Client: My target is a gamma-glutamylcyclotransferase AIG2-like domain-containing protein from Rhodobacterales: MTLLFVYGTLTTTADHPMGALLRRHASSLGQGTIRARLYLIDDPDDPGQNAYPGALPSPDPDDRVHGELHRVHDPDAVFGSLDDFEGCSPDWPEPHEYLRRTIEVILHDGTRHDAECYLYTWDVSTAQPLPEGRFSDVAPDVR

My starting antibody Fv is: VH: QVQLVQSGAEVKKPGASVKVSCKAFGYTDPGRPWHWVRQAPGQGLEWVGWISLKSGETNYAQKFQGRVTMTRDTSISTAYMELSRLRSDDTAVYYCARDSHGHLGKPIWGQGTMVTVSS VL: DIQMTQSPSSVSASVGDRVTIACRASESLFGYINWYQQRPGKAPQLLIYATSRLESGVPSRFSGSGSGTDFTLTINSLQPEDFATYYCQQFKGFRLTFGGGTKLEIK

Predicted starting complex, target first:
């Protein structure tokens, strides 16, 4: 049994088909936060036309990224597909844009959970920070 | 936006080799794979393989193992596909396509290179 | 490898008709597919990405749906420019898999 925290494309509000697939194979544990800083990534293959969120772990306790925590029922199958989607499966060439790592999630009820999370690994020095820690864009083409 | 421009049409005899190039403009080299896909006249699309321009790592479809070699020149943002021991059924338009990140999965295609294999 | 089977392989239809093209994966996908339109003598052009999202400039008469093993492309109120060949495509481990194509012909 494995927990997954999502904060971007896979969230309910983003309404992406891969997020819907995740939710058919998972149970929600509710909303929460991770200690990270969120950035808006301008897609290098479609600049100005496509952007998506990337979170990096932060030592600053005031840096929070908001998202959803899910209990994954079939983790080998689900993570096999999600790792491909996020570009970090073994068949994906390095360097991987995202890596799946364990991170502490604090749910709104105050409970703490260790969960898998896709964290951004590429350079963000020119990326737009999202200091509110929220990616609430319901349309993928809004940039 | 990234643009992929391929080399011109080739006419080859059976048994020869062909090397097709694909040059990127506007490319930042994020380590994403560059695909080669072919289409014989009146047929569907067939994946040949991919190469990472950044690492040089390759992955070939089983049908082409032993006959295809993909290479790159990072200094000019160019990928190459070489197909050896050509047969008449290798006659096709050969496309390069650059994979967009998996979140969206929308590749960018080159214009295609016609390779004709005839005696 | 995952095999993608398109049906029908061809369809004859009239301007104004509604057409649905199916694409079936050989195993359940925890993934998405793309749809391409290809006119004779031209490179394939992206039509639908991420199963259901229209590429920029694609008319709203096109729509995509599906999950698991079964995906569809729907064209409402066919126009003369829609007579082309349509391909579905997905990837796993960056290995692209295409359907065999569906040729849409004027009746």
């Amino acid at each position: 049994m494995t927990l997954l925290f999502v904060y971007g494309t896979l969230t309910t509000t983003a309404d992406h088909p891969m997020g819907a697939l995740l939710r058919r194979h998972a149970s929600s544990l509710g909303q929460g936060t991770i200690r990270a800083r969120l950035y808006l990534i301008d897609d290098p293959d479609d600049p100005g036309q496509n952007a998506y969120p990337g979170a990096l772990p932060s030592p600053d306790p005031d840096d929070r990224v908001h998202g959803e925590l899910h209990r994954v029922h079939d983790p080998d199958a689900v993570f096999g597909s999600l790792d491909d989607f996020e570009g970090c499966s073994p068949d994906w060439p390095e360097p991987h844009e995202y890596l799946r790592r364990t991170i502490e999630v604090i749910l709104h009820d105050g409970t703490r959970h260790d969960a898998e999370c896709y964290l951004y690994t590429w350079d963000v020095s020119t990326a737009q920070p999202l200091p509110e820690g929220r990616f609430s864009d319901v349309a993928p083409d809004v940039r | 936006q990234v643009q992929l421009v391929q080399s011109g049409a080739e006419v080859k005899k059976p048994g020869a080799s062909v090397k097709v190039s694909c040059k990127a403009f506007g490319y930042t080299d994020p380590g994403r794979p560059w695909h080669w896909v072919r289409q014989a006249p009146g047929q569907g699309l067939e994946w040949v393989g991919w190469i990472s321009l950044k690492s040089g790592e390759t992955n070939y479809a089983q049908k082409f193992q032993g006959r295809v070699t993909m290479t790159r020149d990072t200094s000019i943002s160019t990928a190459y596909m070489e197909l050896s021991r050509l047969r008449s059924d290798d006659t096709a338009v050969y496309y390069c396509a650059r994979d967009s990140h998996g979140h969206l999965g929308k590749p960018i295609w080159g214009q295609g290179t016609m390779v004709t294999v005839s005696s | 490898d995952i095999q993608m089977t398109q049906s029908p392989s061809s369809v004859s239809a009239s301007v104004g008709d509604r057409v649905t093209i199916a694409c079936r994966a050989s195993e359940s996908l925890f993934g998405y597919i793309n749809w391409y339109q290809q006119r004779p003598g031209k490179a394939p052009q992206l039509l639908i990405y991420a199963t259901s999202r229209l590429e920029s400039g694609v008319p709203s008469r096109f729509s995509g749906s599906g999950s698991g093993t079964d995906f569809t492309l729907t064209i409402n109120s066919l126009q003369p420019e829609d007579f082309a060949t349509y391909y579905c495509q997905q990837f796993k481990g960056f290995r692209l898999t295409f359907g065999g194509g569906t040729k849409l012909e004027i009746k």

Where do they meet?

Consultant: At an acidic surface studded with aromatic rings. CDR-H3 reaches target Y52, F85, E86 and Y98, VH arginines pair with target D43, D45 and E97, and CDR-H2 and CDR-L3 meet the target loop around W92 and P93.

All structures and outcomes here are computed, not measured. Binder residues carry VH or VL and are numbered sequentially along each chain, not by an antibody scheme.

Client: What about VH R98H/VL A50V? The arginine forms a salt bridge with target D45, and the CDR-L2 alanine grazes target H16 and P17.

Consultant: This mutant scores below the starting design, our baseline. Its pose is uncertain, so contacts offer no explanation, and neither edit can be singled out.

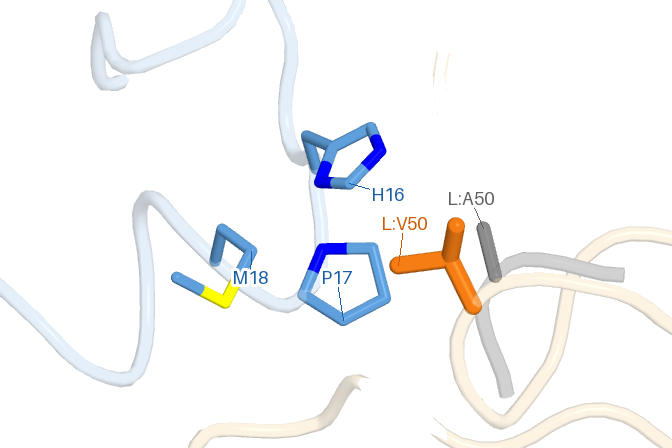
VL A50V, overlaid on the baseline pose near target H16, P17 and M18, with the old side chain gray, the new orange and target residues blue. These views use one predicted model apiece and draw its polar contacts as dashes; the description keeps to bonds found in a majority of the models.

Client: And VH H103R? This CDR-H3 histidine lies against target Y52, F85 and Y98 and hydrogen-bonds to E86.

Consultant: Predicted affinity falls, and no reliable pose emerges. Arginine's charge might seem suited to an acidic site, but the histidine's compact ring may fit better.

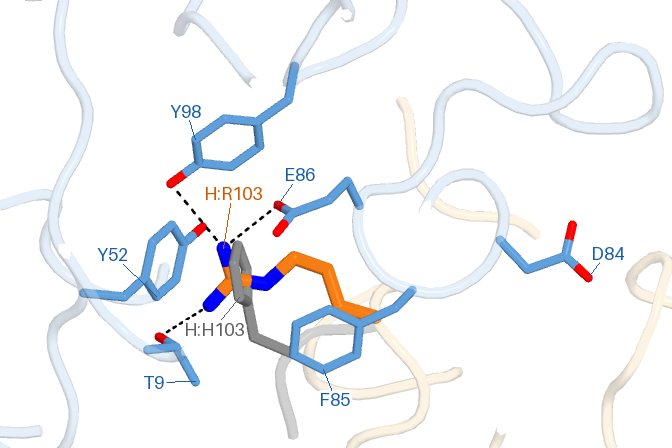
VH H103R with target T9, Y52, F85, E86 and Y98.

Client: What happens with VL F30R/F94Y? The first ring, in CDR-L1, contacts target L21, H25 and A77; the second, in CDR-L3, meets target D91 and W92.

Consultant: The pair is computed to be unfavorable. Both side chains become more polar, but without a dependable structure the cause stays open.

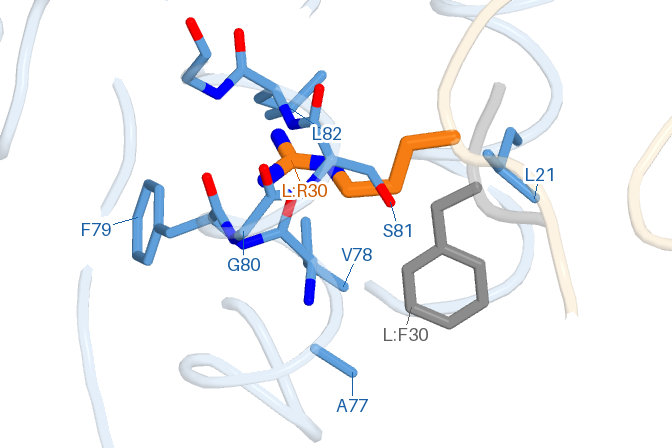
VL F30R, overlaid on the baseline pose near target L21, A77 and S81.

Client: How about VH H101N/VL G93R? The histidine touches target Y52 and Y98 and hydrogen-bonds to E97, while the glycine's backbone bonds to target D84.

Consultant: It is expected to be a weaker binder, and its placement is unclear. Losing either the ring or glycine's backbone freedom could be responsible.

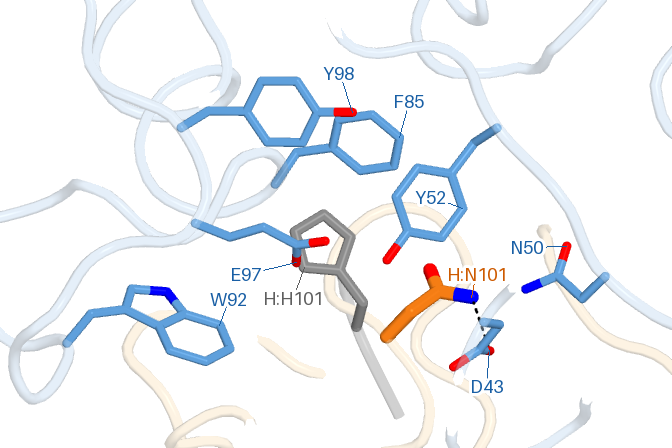
VH H101N with target Y52, E97 and Y98.

Client: VL L29, in CDR-L1, has no lasting target contact. Does L29V matter?

Consultant: The mutant scores below the baseline. There is no trustworthy pose to interpret, though the leucine may support the loop from within.

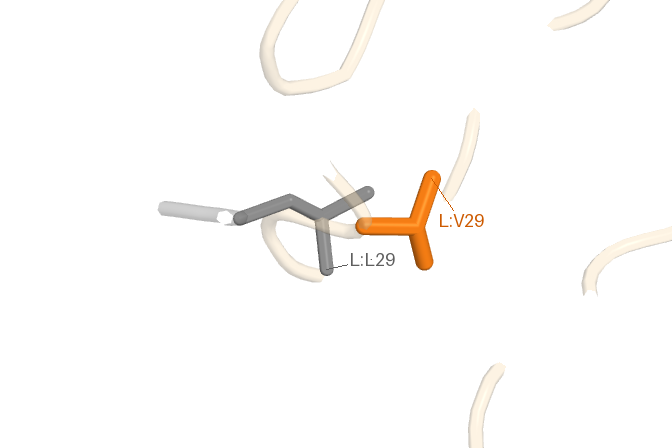
VL L29V, with no target residue close enough to draw.

Client: What of VH S100T/VL F94A? The CDR-H3 serine brushes target D43 and D45, and the phenylalanine rests on target D91 and W92.

Consultant: Predicted affinity rises, and this becomes the baseline. Threonine's contacts remain faint, alanine still meets target W92, and VH E57 now reaches target P93. A smaller side chain may let that target loop settle against the antibody, but the edits' contributions can't be separated.

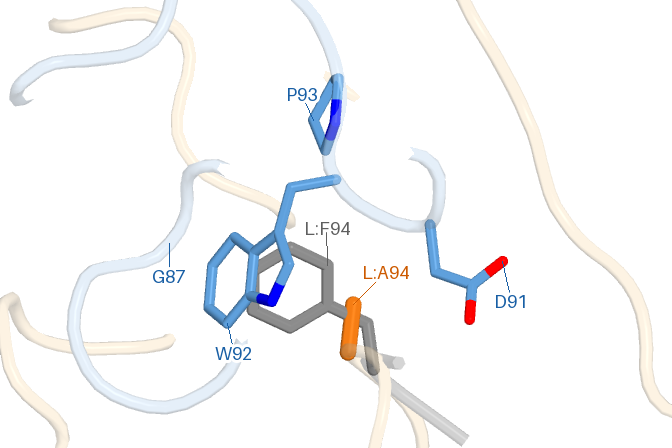
VL F94A with target D91, W92 and P93.

Client: And VH R98H/T100H? The arginine pairs with target D45, while the threonine skims target D43 and D45.

Consultant: It scores about level, so the baseline stays. The salt bridge disappears, but VH H100 hydrogen-bonds to target D43 and VH K106 pairs with target D46. Gains along this acidic loop may offset the loss.

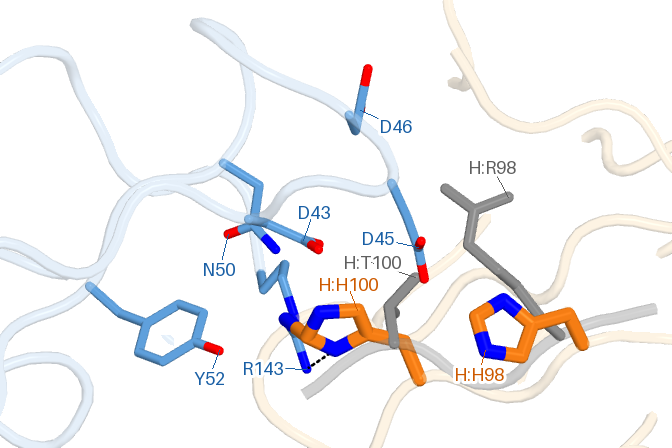
VH R98H/T100H with target D43, D45 and D46.

Client: What does VH G102I do? This CDR-H3 glycine only grazes target F85.

Consultant: The modelled interface improves greatly, and the edit is kept. Isoleucine nestles against target Y52, E86, E97 and Y98, probably filling space between the tyrosines that glycine leaves empty. Elsewhere, VH W50 gains contact with target W92, while VH R32 gives up its salt bridge to target D45.

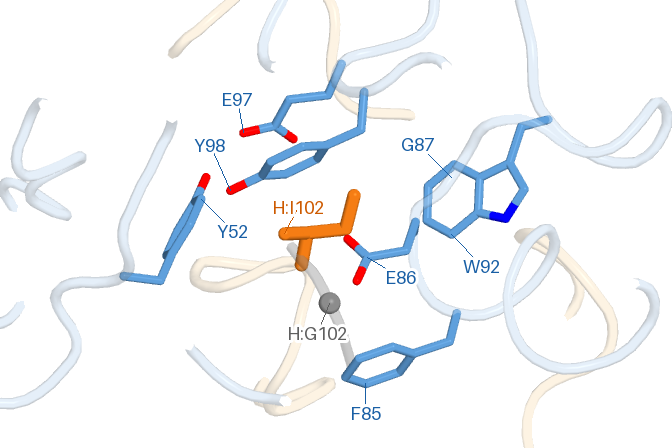
VH G102I with target Y52, F85, E86, E97 and Y98.

Client: How about VH W50F, in CDR-H2? The tryptophan lies against target W92 and P93.

Consultant: Predicted affinity is essentially unchanged, and the baseline holds. Phenylalanine keeps only target P93, suggesting that the larger ring's extra reach adds little.

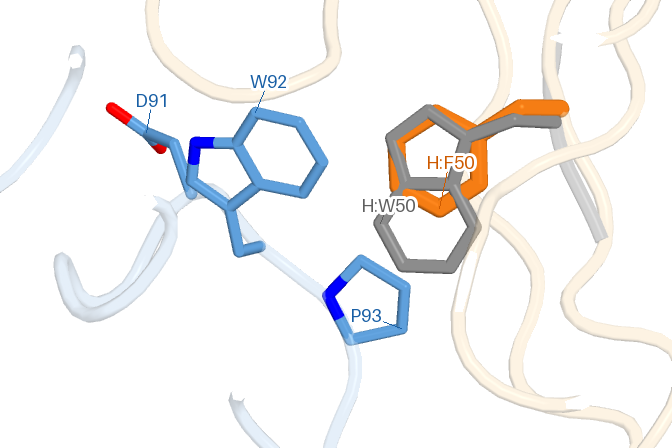
VH W50F with target D91, W92 and P93.

Client: And VH H103N/VL F30Y? The histidine now hydrogen-bonds to target T9 and E86 and touches F85 and Y98. The phenylalanine contacts target L21, H25, A77 and S81.

Consultant: The modelled interface deteriorates sharply. Asparagine retains only target F85, and tyrosine shifts to target M18, D84 and F85. Losing the histidine's hydrogen bonds is a likely cause, consistent with VH H103R, though the tyrosine may contribute.

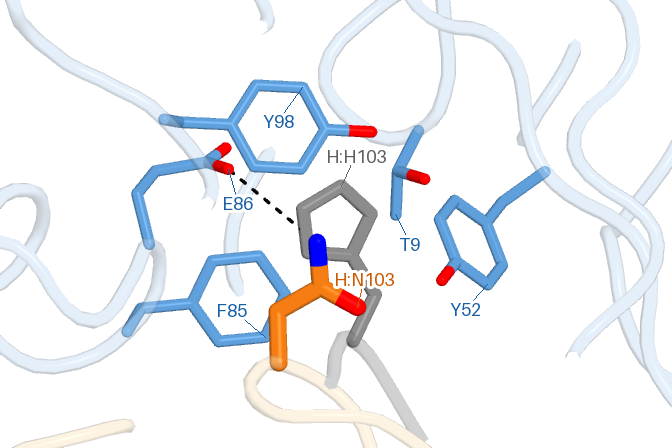
VH H103N with target T9, F85, E86 and Y98.

Client: What about VH W50L/T100L? The tryptophan spans target W92 and P93, and the threonine just reaches target D43.

Consultant: The pair is computed to be roughly neutral and isn't adopted. VH L50 keeps target P93 and VH L100 meets target D45, while VL A94 loses a backbone hydrogen bond to target D91. A smaller hydrophobic group seems sufficient beside the proline.

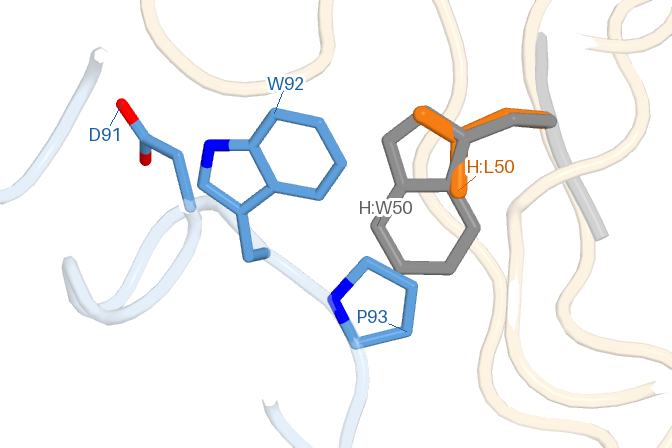
VH W50L with target D91, W92 and P93.

Client: VL A50 lightly contacts target H16 and P17. How does A50G fare?

Consultant: It scores below the baseline. Glycine brushes only target P17, and VH H103 loses its packing against target E86. The methyl group may help seat or stiffen CDR-L2.

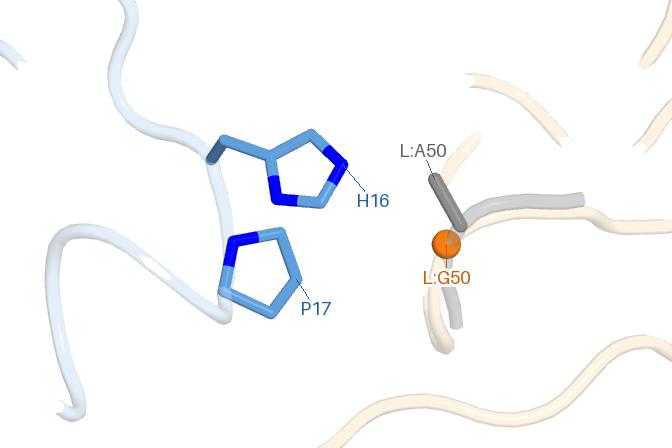
VL A50G with target H16 and P17.

Client: And VH G105R? That CDR-H3 glycine makes no consistent target contact.

Consultant: This mutant is expected to be a stronger binder and becomes the baseline. Arginine lies against target W92, and the VH H101 backbone gains a hydrogen bond to target D43. The arginine forms no salt bridge, so the benefit may come from packing, perhaps with cation–π attraction to the tryptophan.

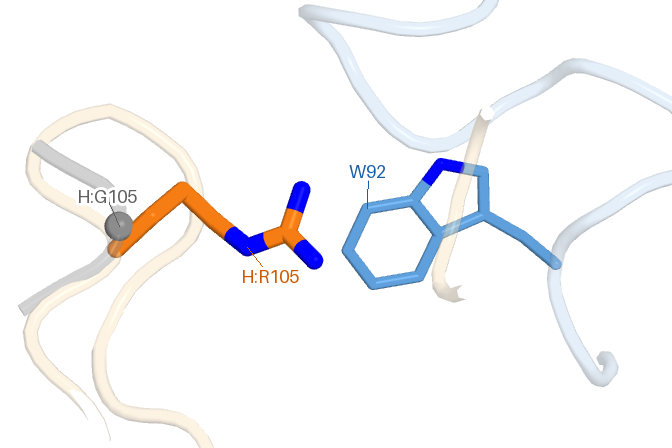
VH G105R with target W92.

Client: What happens with VL F30N? In this baseline, the ring only skims target L21 and S81.

Consultant: Predicted affinity hardly moves, so phenylalanine stays. Asparagine grazes target D84, VH K106 gains a hydrogen bond to target N50, and VH H101 loses its bond to target D43. The ring appears dispensable in this setting.

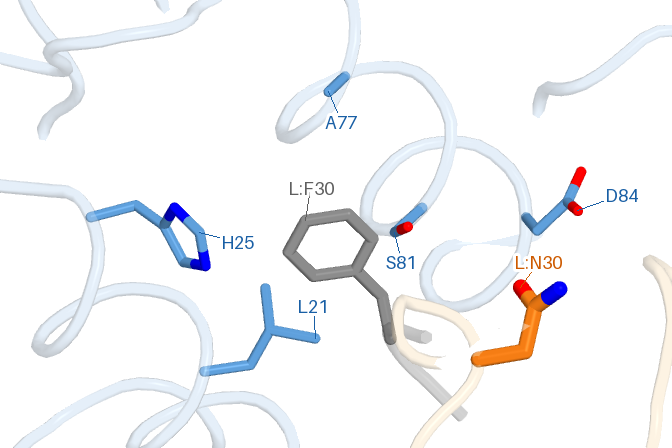
VL F30N with target L21, S81 and D84.

Client: How about VH D29N/H101Y? The CDR-H1 aspartate brushes target D45 and W122. The histidine contacts target Y52 and hydrogen-bonds with D43 and N50.

Consultant: It scores alongside the baseline and isn't kept. Asparagine meets target P44, D45 and W122. Tyrosine keeps target D43 and Y52 and hydrogen-bonds to T9, but the N50 bond goes, as does VH I102's contact with target E97. These changes may cancel.

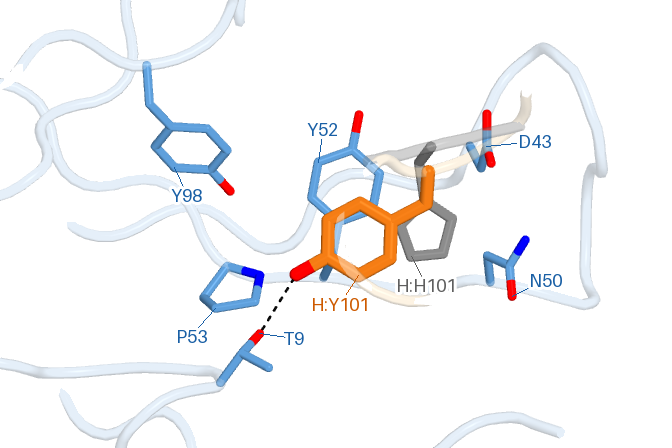
VH H101Y with target T9, D43, N50 and Y52.

Client: Which design is best overall?

Consultant: The one carrying VH S100T/G102I/G105R and VL F94A, which scores far above the start and has a confidently modelled interface: VH: QVQLVQSGAEVKKPGASVKVSCKAFGYTDPGRPWHWVRQAPGQGLEWVGWISLKSGETNYAQKFQGRVTMTRDTSISTAYMELSRLRSDDTAVYYCARDTHIHLRKPIWGQGTMVTVSS VL: DIQMTQSPSSVSASVGDRVTIACRASESLFGYINWYQQRPGKAPQLLIYATSRLESGVPSRFSGSGSGTDFTLTINSLQPEDFATYYCQQFKGARLTFGGGTKLEIK

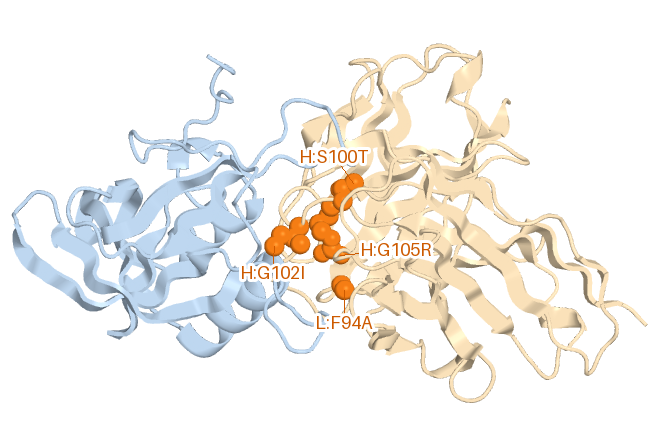
The final complex, with the target pale blue, the binder pale orange and side chains changed from the start as orange spheres.

Client: So what does this target want from a binder?

Consultant: The predictions favor a CDR-H3 that covers its aromatic residues. That means a hydrophobic isoleucine at VH 102 beside target Y98, histidine at VH 103 bonding to target T9 and E86, and arginine at VH 105 against target W92. Around that core, the model pairs basic side chains with target acids: VH R32 with D43 and E97, VH R98 with D45, VH K106 with D46, and VL K92 with D84 and D91.

They also favor alanine at VL 50, and alanine at VL 94 when combined with VH T100. VH 50 tolerates smaller hydrophobic residues, and VL 30 accepts asparagine. They argue against replacing VH H103, trimming VL L29 or VL A50 because their contacts look minor, or assuming that an acidic surface welcomes arginine everywhere.